# Side-chain chemistry at a nanobody interface

The target was the UPF0102 protein DBX44_08940.

Target sequence: MNERGRQGEDCAARFLERKGYRILARNYRTRFGEIDLIAQQGEFLAFVEVKTRTENGWGRPAEAVSAAKQRRILLAAQEYLQLVACEWQPRFDVVEIITARGVPFLPRQIHHLEDAFCLPQGW

Starting nanobody: EVQLVESGGGLVQPGRSLTLSCAASGFTVISSIMLWYRQAPGKQRELVAAIFLRITYYADSVKGRFTISRDNAKNSIYLQMNSLRPEDTALYYCAALDLRRDEDYWGQGTQVTVSS

Folding the sequences together gives this model.
């Protein structure tokens, strides 16, 4: 993971903590998939994909998580839930970080998309 | 060998209820995406409901009327169908998706007929 990816993940983790989430894992990797952050608040267990993009003149909408990426996230979440017995309700979230142009890393907006997907597209 | 066996279909009057069952063998339902599809004569097969990791999905046409559930001890899933309409008449299929192998498994189907 490059420096910008690490900065995005750290930014997302701090953001979620300020919202009251507890970060349970970062960069959770399995043979078949990966999850950027695993975070818990109240009754929910959020499997979080972090996306960082530079702002543009259009205010471009957040790019959807691809079907292939969704599949990898679902596989990793399945493994996590088999290993960690919990009563929390699984949820798949996206945290999008929009950074300023022309500087190394300056977040302008952070969007937390709760329940961004639940099944692979095409099913 | 993977098998999915549906049961519980039949002829019912509009407004009545019916419960479909799907017994699975050769894999565990708790760790799979489990789905109900239906196909009416002359129409394309459509997804009706799904359950995965305590998450459920319903087609708009059945939301509020149908409920999918899972019994891990019996390795089975169910579809509770309430307030049945003639438009719900179809052959109902249980299906499972194995994300690791990118494979799907299908039952033979159980017929549901809703008519007066």
């Amino acid at each position: 993971m490059n420096e910008r990816g690490r900065q995005g993940e750290d930014c997302a983790a701090r953001f979620l903590e300020r919202k009251g989430y507890r970060i349970l894992a970062r960069n959770y990797r399995t043979r078949f998939g990966e999850i950027d952050l695993i975070a818990q608040q109240g009754e929910f267990l959020a499997f979080v994909e972090v996306k960082t993009r530079t702002e543009n003149g259009w205010g471009r909408p957040a790019e959807a998580v691809s079907a292939a990426k969704q599949r990898r996230i679902l596989l990793a979440a399945q493994e996590y839930l088999q290993l960690v017995a919990c009563e929390w309700q699984p949820r798949f979230d996206v945290v999008e970080i929009i950074t300023a142009r022309g500087v190394p890393f300056l977040p302008r907006q952070i969007h937390h998309l709760e329940d961004a997907f639940c099944l692979p597209q095409g099913w | 060998e993977v098998q999915l066996v549906e049961s519980g279909g039949g002829l019912v009057q509009p407004g009545r209820s019916l419960t479909l069952s799907c017994a699975a063998s050769g894999f565990t339902v708790i760790s799979s995406i489990m789905l109900w599809y239906r196909q009416a004569p002359g129409k394309q097969r459509e997804l009706v409901a799904a359950i995965f990791l305590r998450i459920t999905y319903y087609a708009d046409s059945v939301k509020g009327r149908f409920t999918i559930s899972r019994d891990n001890a019996k390795n089975s899933i169910y579809l509770q169908m309430n307030s049945l309409r003639p438009e719900d008449t179809a052959l109902y299929y249980c299906a499972a998706l194995d994300l690791r192998r990118d494979e799907d498994y299908w039952g033979q189907g159980t017929q549901v007929t809703v008519s007066s």

All structures and outcomes here were computed rather than measured, and real binding may differ.

## The CDR loops at the binding surface

The first trial combined the nanobody edits R54E, I55V and R100L, and the variant was predicted to bind far less strongly than the starting design. In CDR2, R54 had hydrogen-bonded to the backbone of target W88, and I55 had rested against target P90 and F92. In CDR3, R100 had met target F32 and L75. The variant could not be placed reliably, and the charge reversal at 54 could not be separated from the other edits. The starting design remained the current lead.

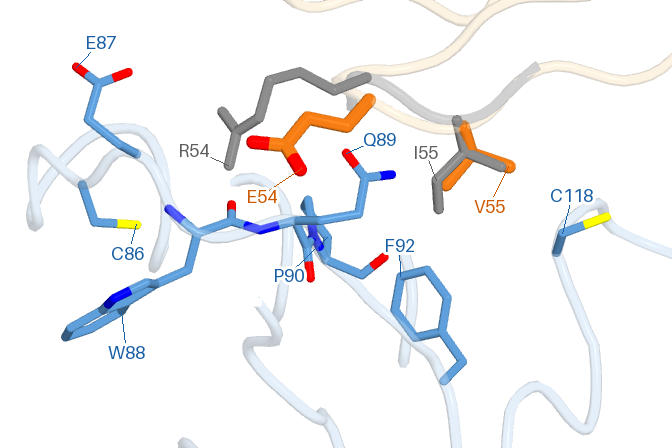
I55V and R54E laid onto the earlier pose, with old side chains in gray, new ones in orange and target residues, including W88, P90 and F92, in blue. In every panel, a dashed line is a polar contact in that particular model; the description keeps to bonds found in a majority of the models.

Y57F was predicted to be neutral for binding. Tyrosine and phenylalanine at this CDR2 position both leaned on target L119, suggesting that the hydroxyl contributed little. The edit was not kept.

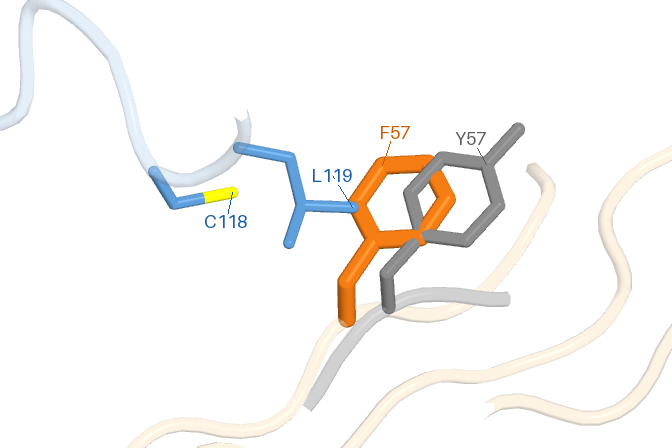
Y57F beside target C118 and L119.

The computed outcome of S31A was no real change in binding. This CDR1 residue hydrogen-bonded to target Q78 through its backbone, so alanine could do the same. Elsewhere, binder I33 gained a contact with target L119, while binder R100 lost its backbone hydrogen bond to target R71. The current lead stood.

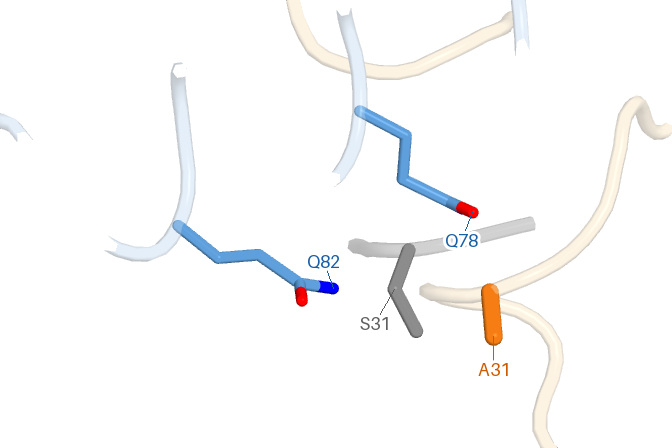
S31A near target Q78 and Q82.

## The surface from target R71 to F92

The L99F variant was expected to bind much less strongly than the current lead. Binder L99 had nestled among R71, L74 and L75 on a target helix, with its backbone hydrogen-bonded to R71. No dependable pose emerged with phenylalanine. Because both side chains are hydrophobic, the ring's size or flat shape was the likelier problem.

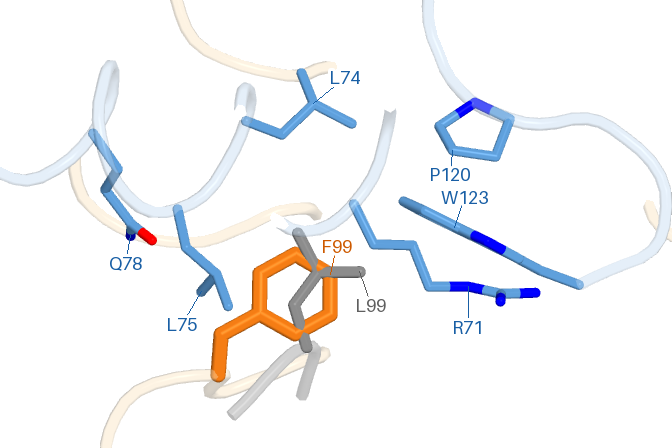
L99F facing target R71, L74 and L75.

Together, F52I, R54M and I55S were modelled as strongly unfavorable for binding. They removed the CDR2 ring that touched target L74, the arginine that bonded to target W88, and the hydrophobic side chain covering target P90 and F92. Any of these losses could have mattered, and the variant's uncertain placement gave no way to choose among them.

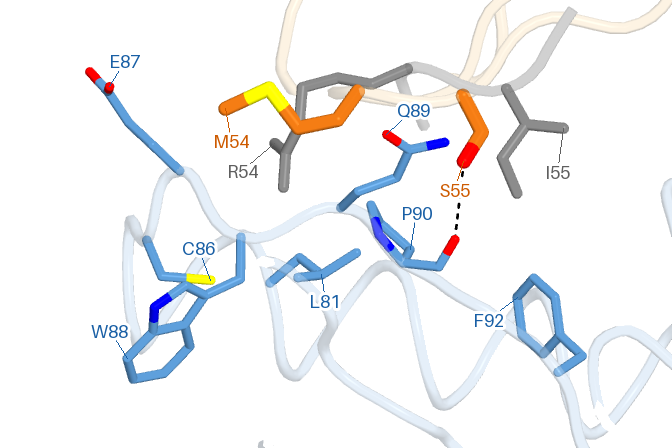
R54M and I55S near target W88, Q89, P90 and F92.

The predicted outcome of I55H was a large loss of binding. Isoleucine had offered a branched, nonpolar surface to the rings of target P90 and F92. Histidine is flatter and more polar, and probably matched that surface poorly, although its own contacts could not be established.

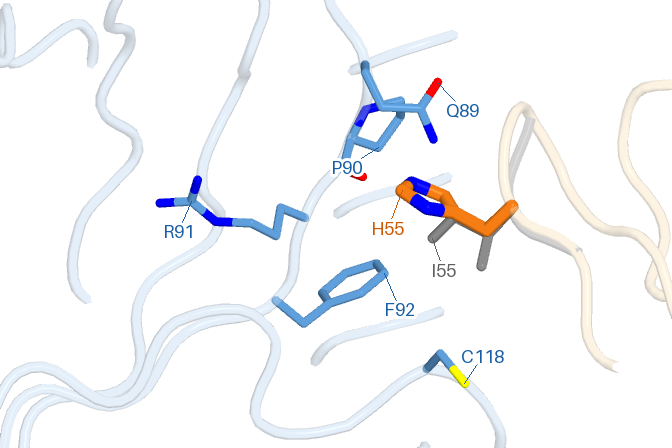
I55H laid onto the earlier pose beside target P90 and F92.

With L99Y, the nanobody was predicted to bind less strongly than the current lead. The loss was smaller than with phenylalanine, but no trustworthy pose was available to explain the difference. Both results suggested that the patch formed by target R71, L74 and L75 suited leucine better than an aromatic ring.

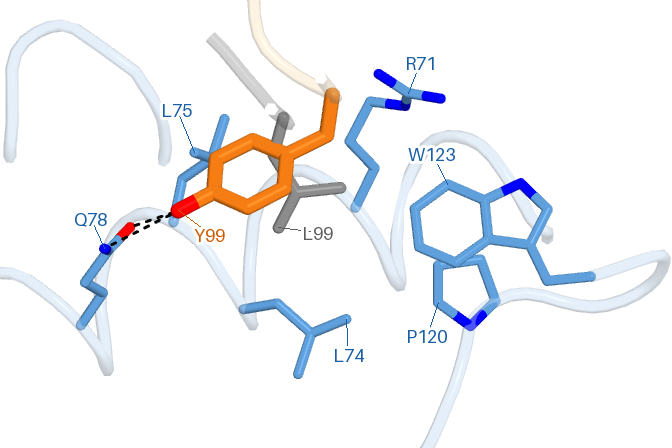
L99Y beside target R71, L74 and L75.

The combination of F52T, L97I and L99Q was computed to be highly unfavorable. Binder F52 and L99 had both contacted target L74, while binder L97 had lain against target W123. Putting two polar side chains beside a leucine may have cost hydrophobic contact, but the variant's position was unresolved and no single edit could be blamed.

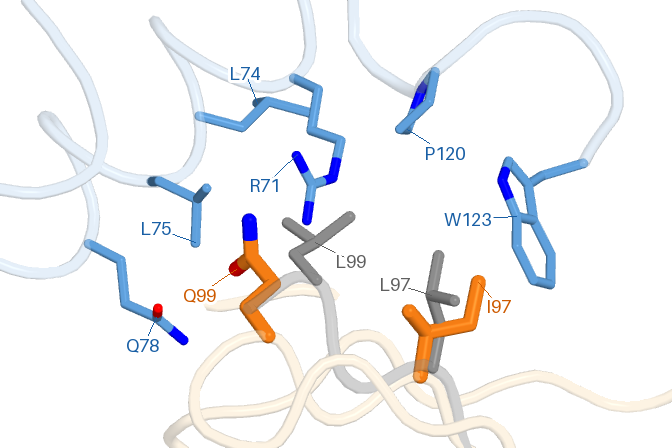
L99Q and L97I laid onto the earlier pose near target L74, L75 and W123.

I55Y led to a large predicted loss of binding, again without a reliable pose. Tyrosine might seem a natural partner for target P90 and F92, yet it fared as poorly as histidine, suggesting that this site preferred a compact aliphatic group. The starting design was still the current lead.

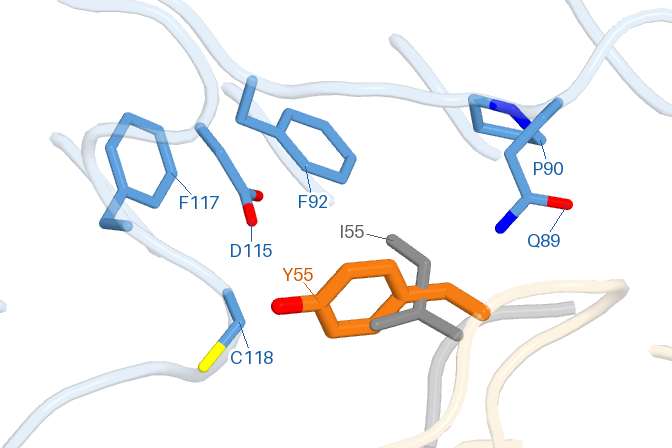
I55Y near target P90, F92 and F117.

## CDR3 and CDR1 along the target helix

The R100L variant was predicted to bind more strongly than the current lead. Leucine preserved the arginine's contacts with target F32 and L75. The backbone hydrogen bond to target R71 disappeared, but binder D102 came into contact with that residue. Leucine plausibly suited the two nonpolar partners better, and removing a positive charge near target R71 may also have helped. R100L was carried forward, and its effect alone pointed to the CDR2 edits as the likely source of the first trial's loss.

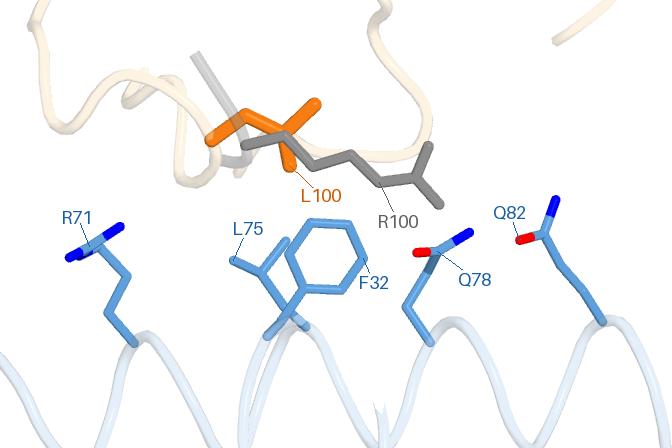
R100L with target F32, R71 and L75.

I30L, S31L and L35Y were jointly predicted to be favorable for binding. In the current lead, binder I30 and S31 had only grazed the target helix. Afterwards, L30 sat against target Q78, and L31 against target L75 and Q78. Binder position 35 exchanged its contact with target W123 for a light touch on target P120. Fuller coverage of the helix was a reasonable explanation, although no edit was tested alone. All three joined the current lead.

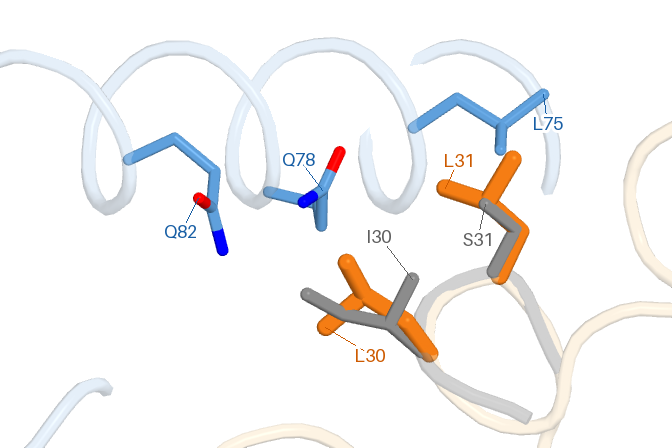
I30L and S31L alongside target L75, Q78 and Q82.

## CDR2 and the target's C-terminal loop

The modelled outcome of A50F was a large loss of binding. Phenylalanine kept alanine's contact with target L119 and also reached target Q121, while binder L30, I33 and Y35 gained interactions. However, binder L47 and Y57 parted from target P120, and the backbone of binder R54 lost its hydrogen bond to target Q89. The bulky ring may have displaced contacts worth more than those it added.

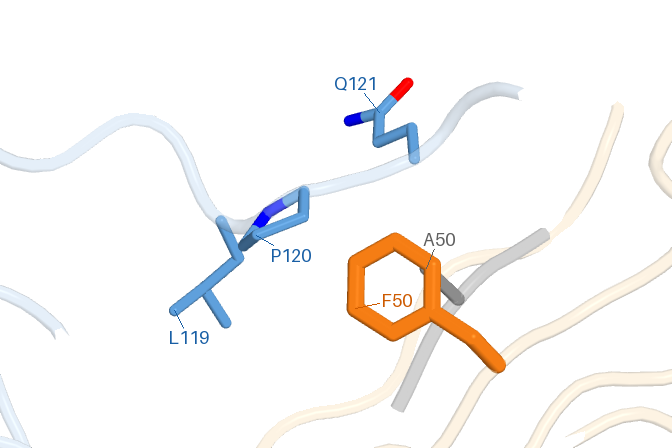
A50F beside target L119, P120 and Q121.

The A50D variant was expected to bind far less strongly than the current lead. It had no well-defined pose, but a carboxylate beside target L119 would probably shed water without finding a polar partner. With both a large and a charged replacement disfavored, alanine stayed.

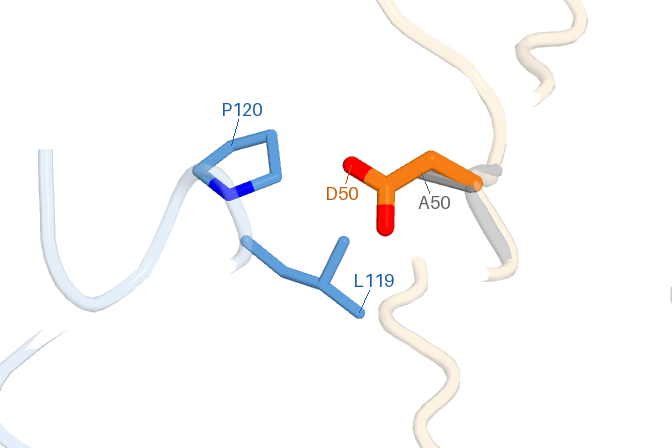
A50D laid onto the earlier pose near target L119 and P120.

T56W was predicted to be unfavorable for binding. Threonine had only brushed target L119, and tryptophan made similarly faint contact with target Q89. Binder I33, Y35 and L97 gained interactions with the target loop, but binder L47 and Y57 lost theirs with target P120, as they had with A50F. The cost therefore seemed indirect, and the edit was dropped.

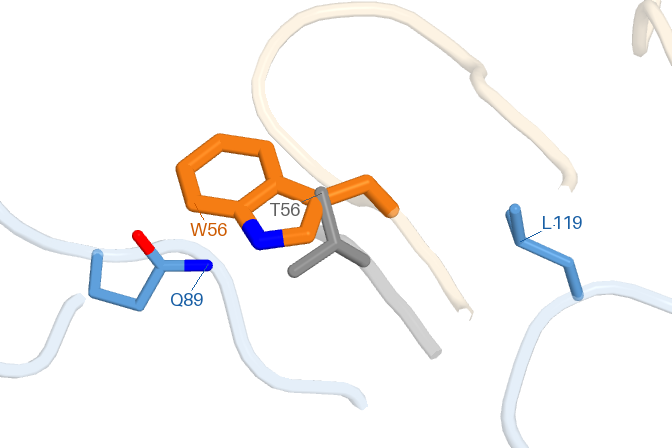
T56W with target Q89 and L119.

The computed outcome of Y57R was a gain in binding. Arginine retained the tyrosine's contacts with target L119 and P120, reached target W123 and formed a salt bridge with target D115. In the binder framework, L47 traded its contact with target P120 for a backbone hydrogen bond to target W123. Binder A59 also met that tryptophan, and binder I33 met target L74.

Arginine's long hydrocarbon stem could apparently stand in for the ring while its charged tip found an acidic partner, something neither tyrosine nor phenylalanine could offer. Y57R entered the current lead.

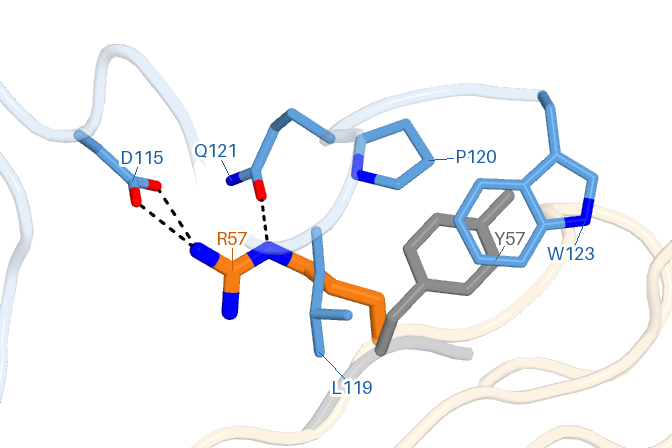
Y57R with target D115, L119, P120 and W123.

## The binder residues around target L74

The variant carrying L31V, F52M and L99P was predicted to bind much less strongly than the current lead. Binder L31 and L99 had lined the target helix, and binder F52 had spanned target L74 and C118. Valine shortened the reach, methionine removed a ring, and proline could have distorted CDR3. Without a credible pose, their separate effects remained unknown.

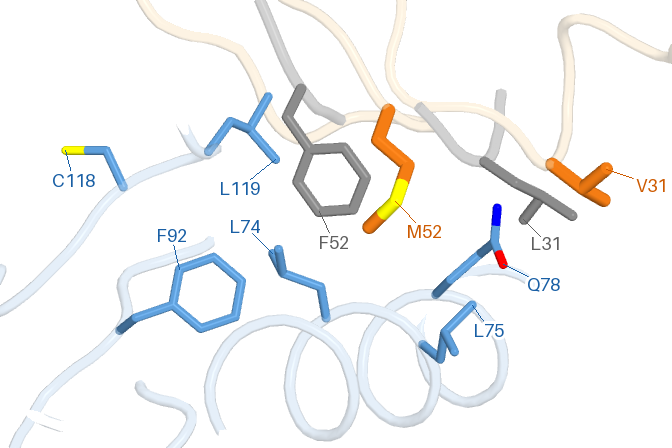
F52M and L31V near target L74, L75, Q78 and C118.

I33Y was modelled as strongly unfavorable. Tyrosine kept isoleucine's contacts with target L74 and L119, added target P120, and hydrogen-bonded to target Q70 and the backbone of target C118. But the nanobody shifted: its L30 and L31 left target Q78 and L75, respectively, for other partners, and its L47 lost the hydrogen bond to target W123. Making room for the ring appeared to disturb the wider fit, outweighing the local gains.

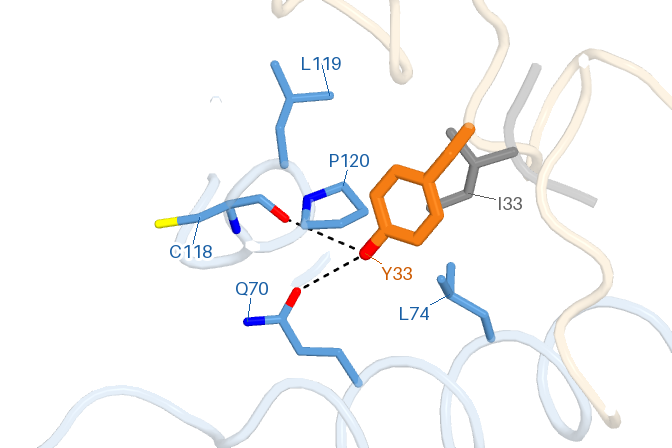
I33Y among target Q70, L74, C118, L119 and P120.

The predicted outcome of F52Y, R54W and R57T was a large loss of binding. These edits added a hydroxyl near target L74, replaced the arginine bonded to target W88, and removed the charge paired with target D115. Each was a plausible cost, but the complex was too uncertain to tell them apart, and none was kept.

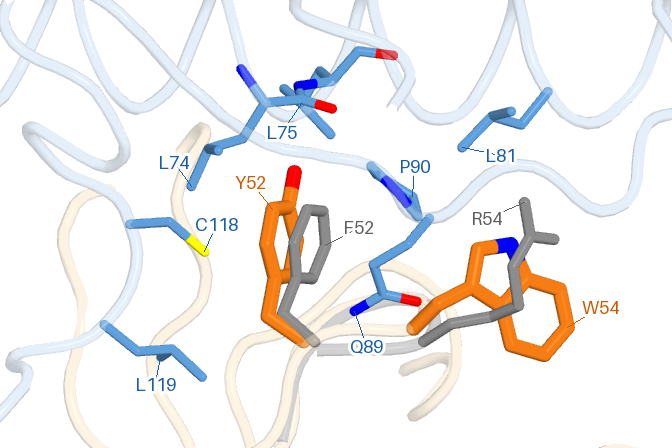
F52Y and R54W laid onto the earlier pose near target L74, Q89, P90 and C118.

## The interface as a whole

The best design carried I30L, S31L, L35Y, Y57R and R100L. It was predicted to bind far more strongly than the starting nanobody, with a confidently modelled interface.

Final sequence: EVQLVESGGGLVQPGRSLTLSCAASGFTVLLSIMYWYRQAPGKQRELVAAIFLRITRYADSVKGRFTISRDNAKNSIYLQMNSLRPEDTALYYCAALDLLRDEDYWGQGTQVTVSS

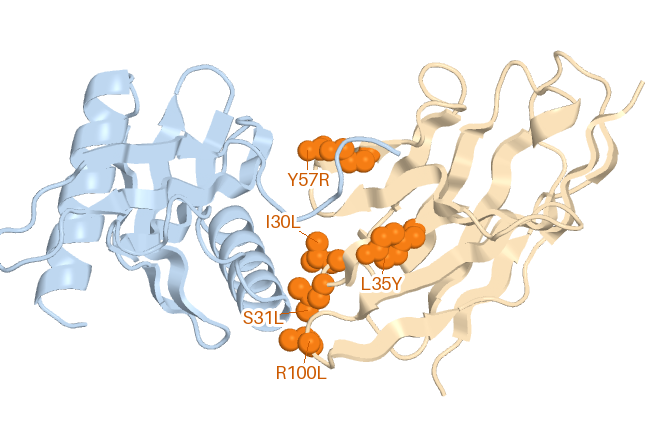
The final complex, with the target in pale blue, the binder in pale orange and side chains that differ from the start as orange spheres.

Along the target helix bearing R71, L74, L75 and Q78, the predictions favored aliphatic side chains. Leucine at binder positions 99 and 100 was supported by single edits, whereas leucine at 30 and 31 was supported only as part of a group with Y35. Binder I33 and F52 linked the helix to the target's C-terminal loop, and binder L53 and I55 covered the surface around target F92, with isoleucine preferred to either ring tried at 55. Beside target L119, small, nonpolar alanine was favored at binder position 50.

The favored design also gave its charged interface residues specific partners. Binder R57 paired with target D115, binder D102 with target R71, and binder R54 with the backbone of target W88, although R54, like F52, was only ever replaced alongside other edits.

The predictions argued against aromatic rings at binder positions 33, 50, 55, 56 and 99, and against an acid at 50. Overall, they favored side chains that fitted the available space and preserved neighboring interactions over bulkier ones that added contacts at their neighbors' expense.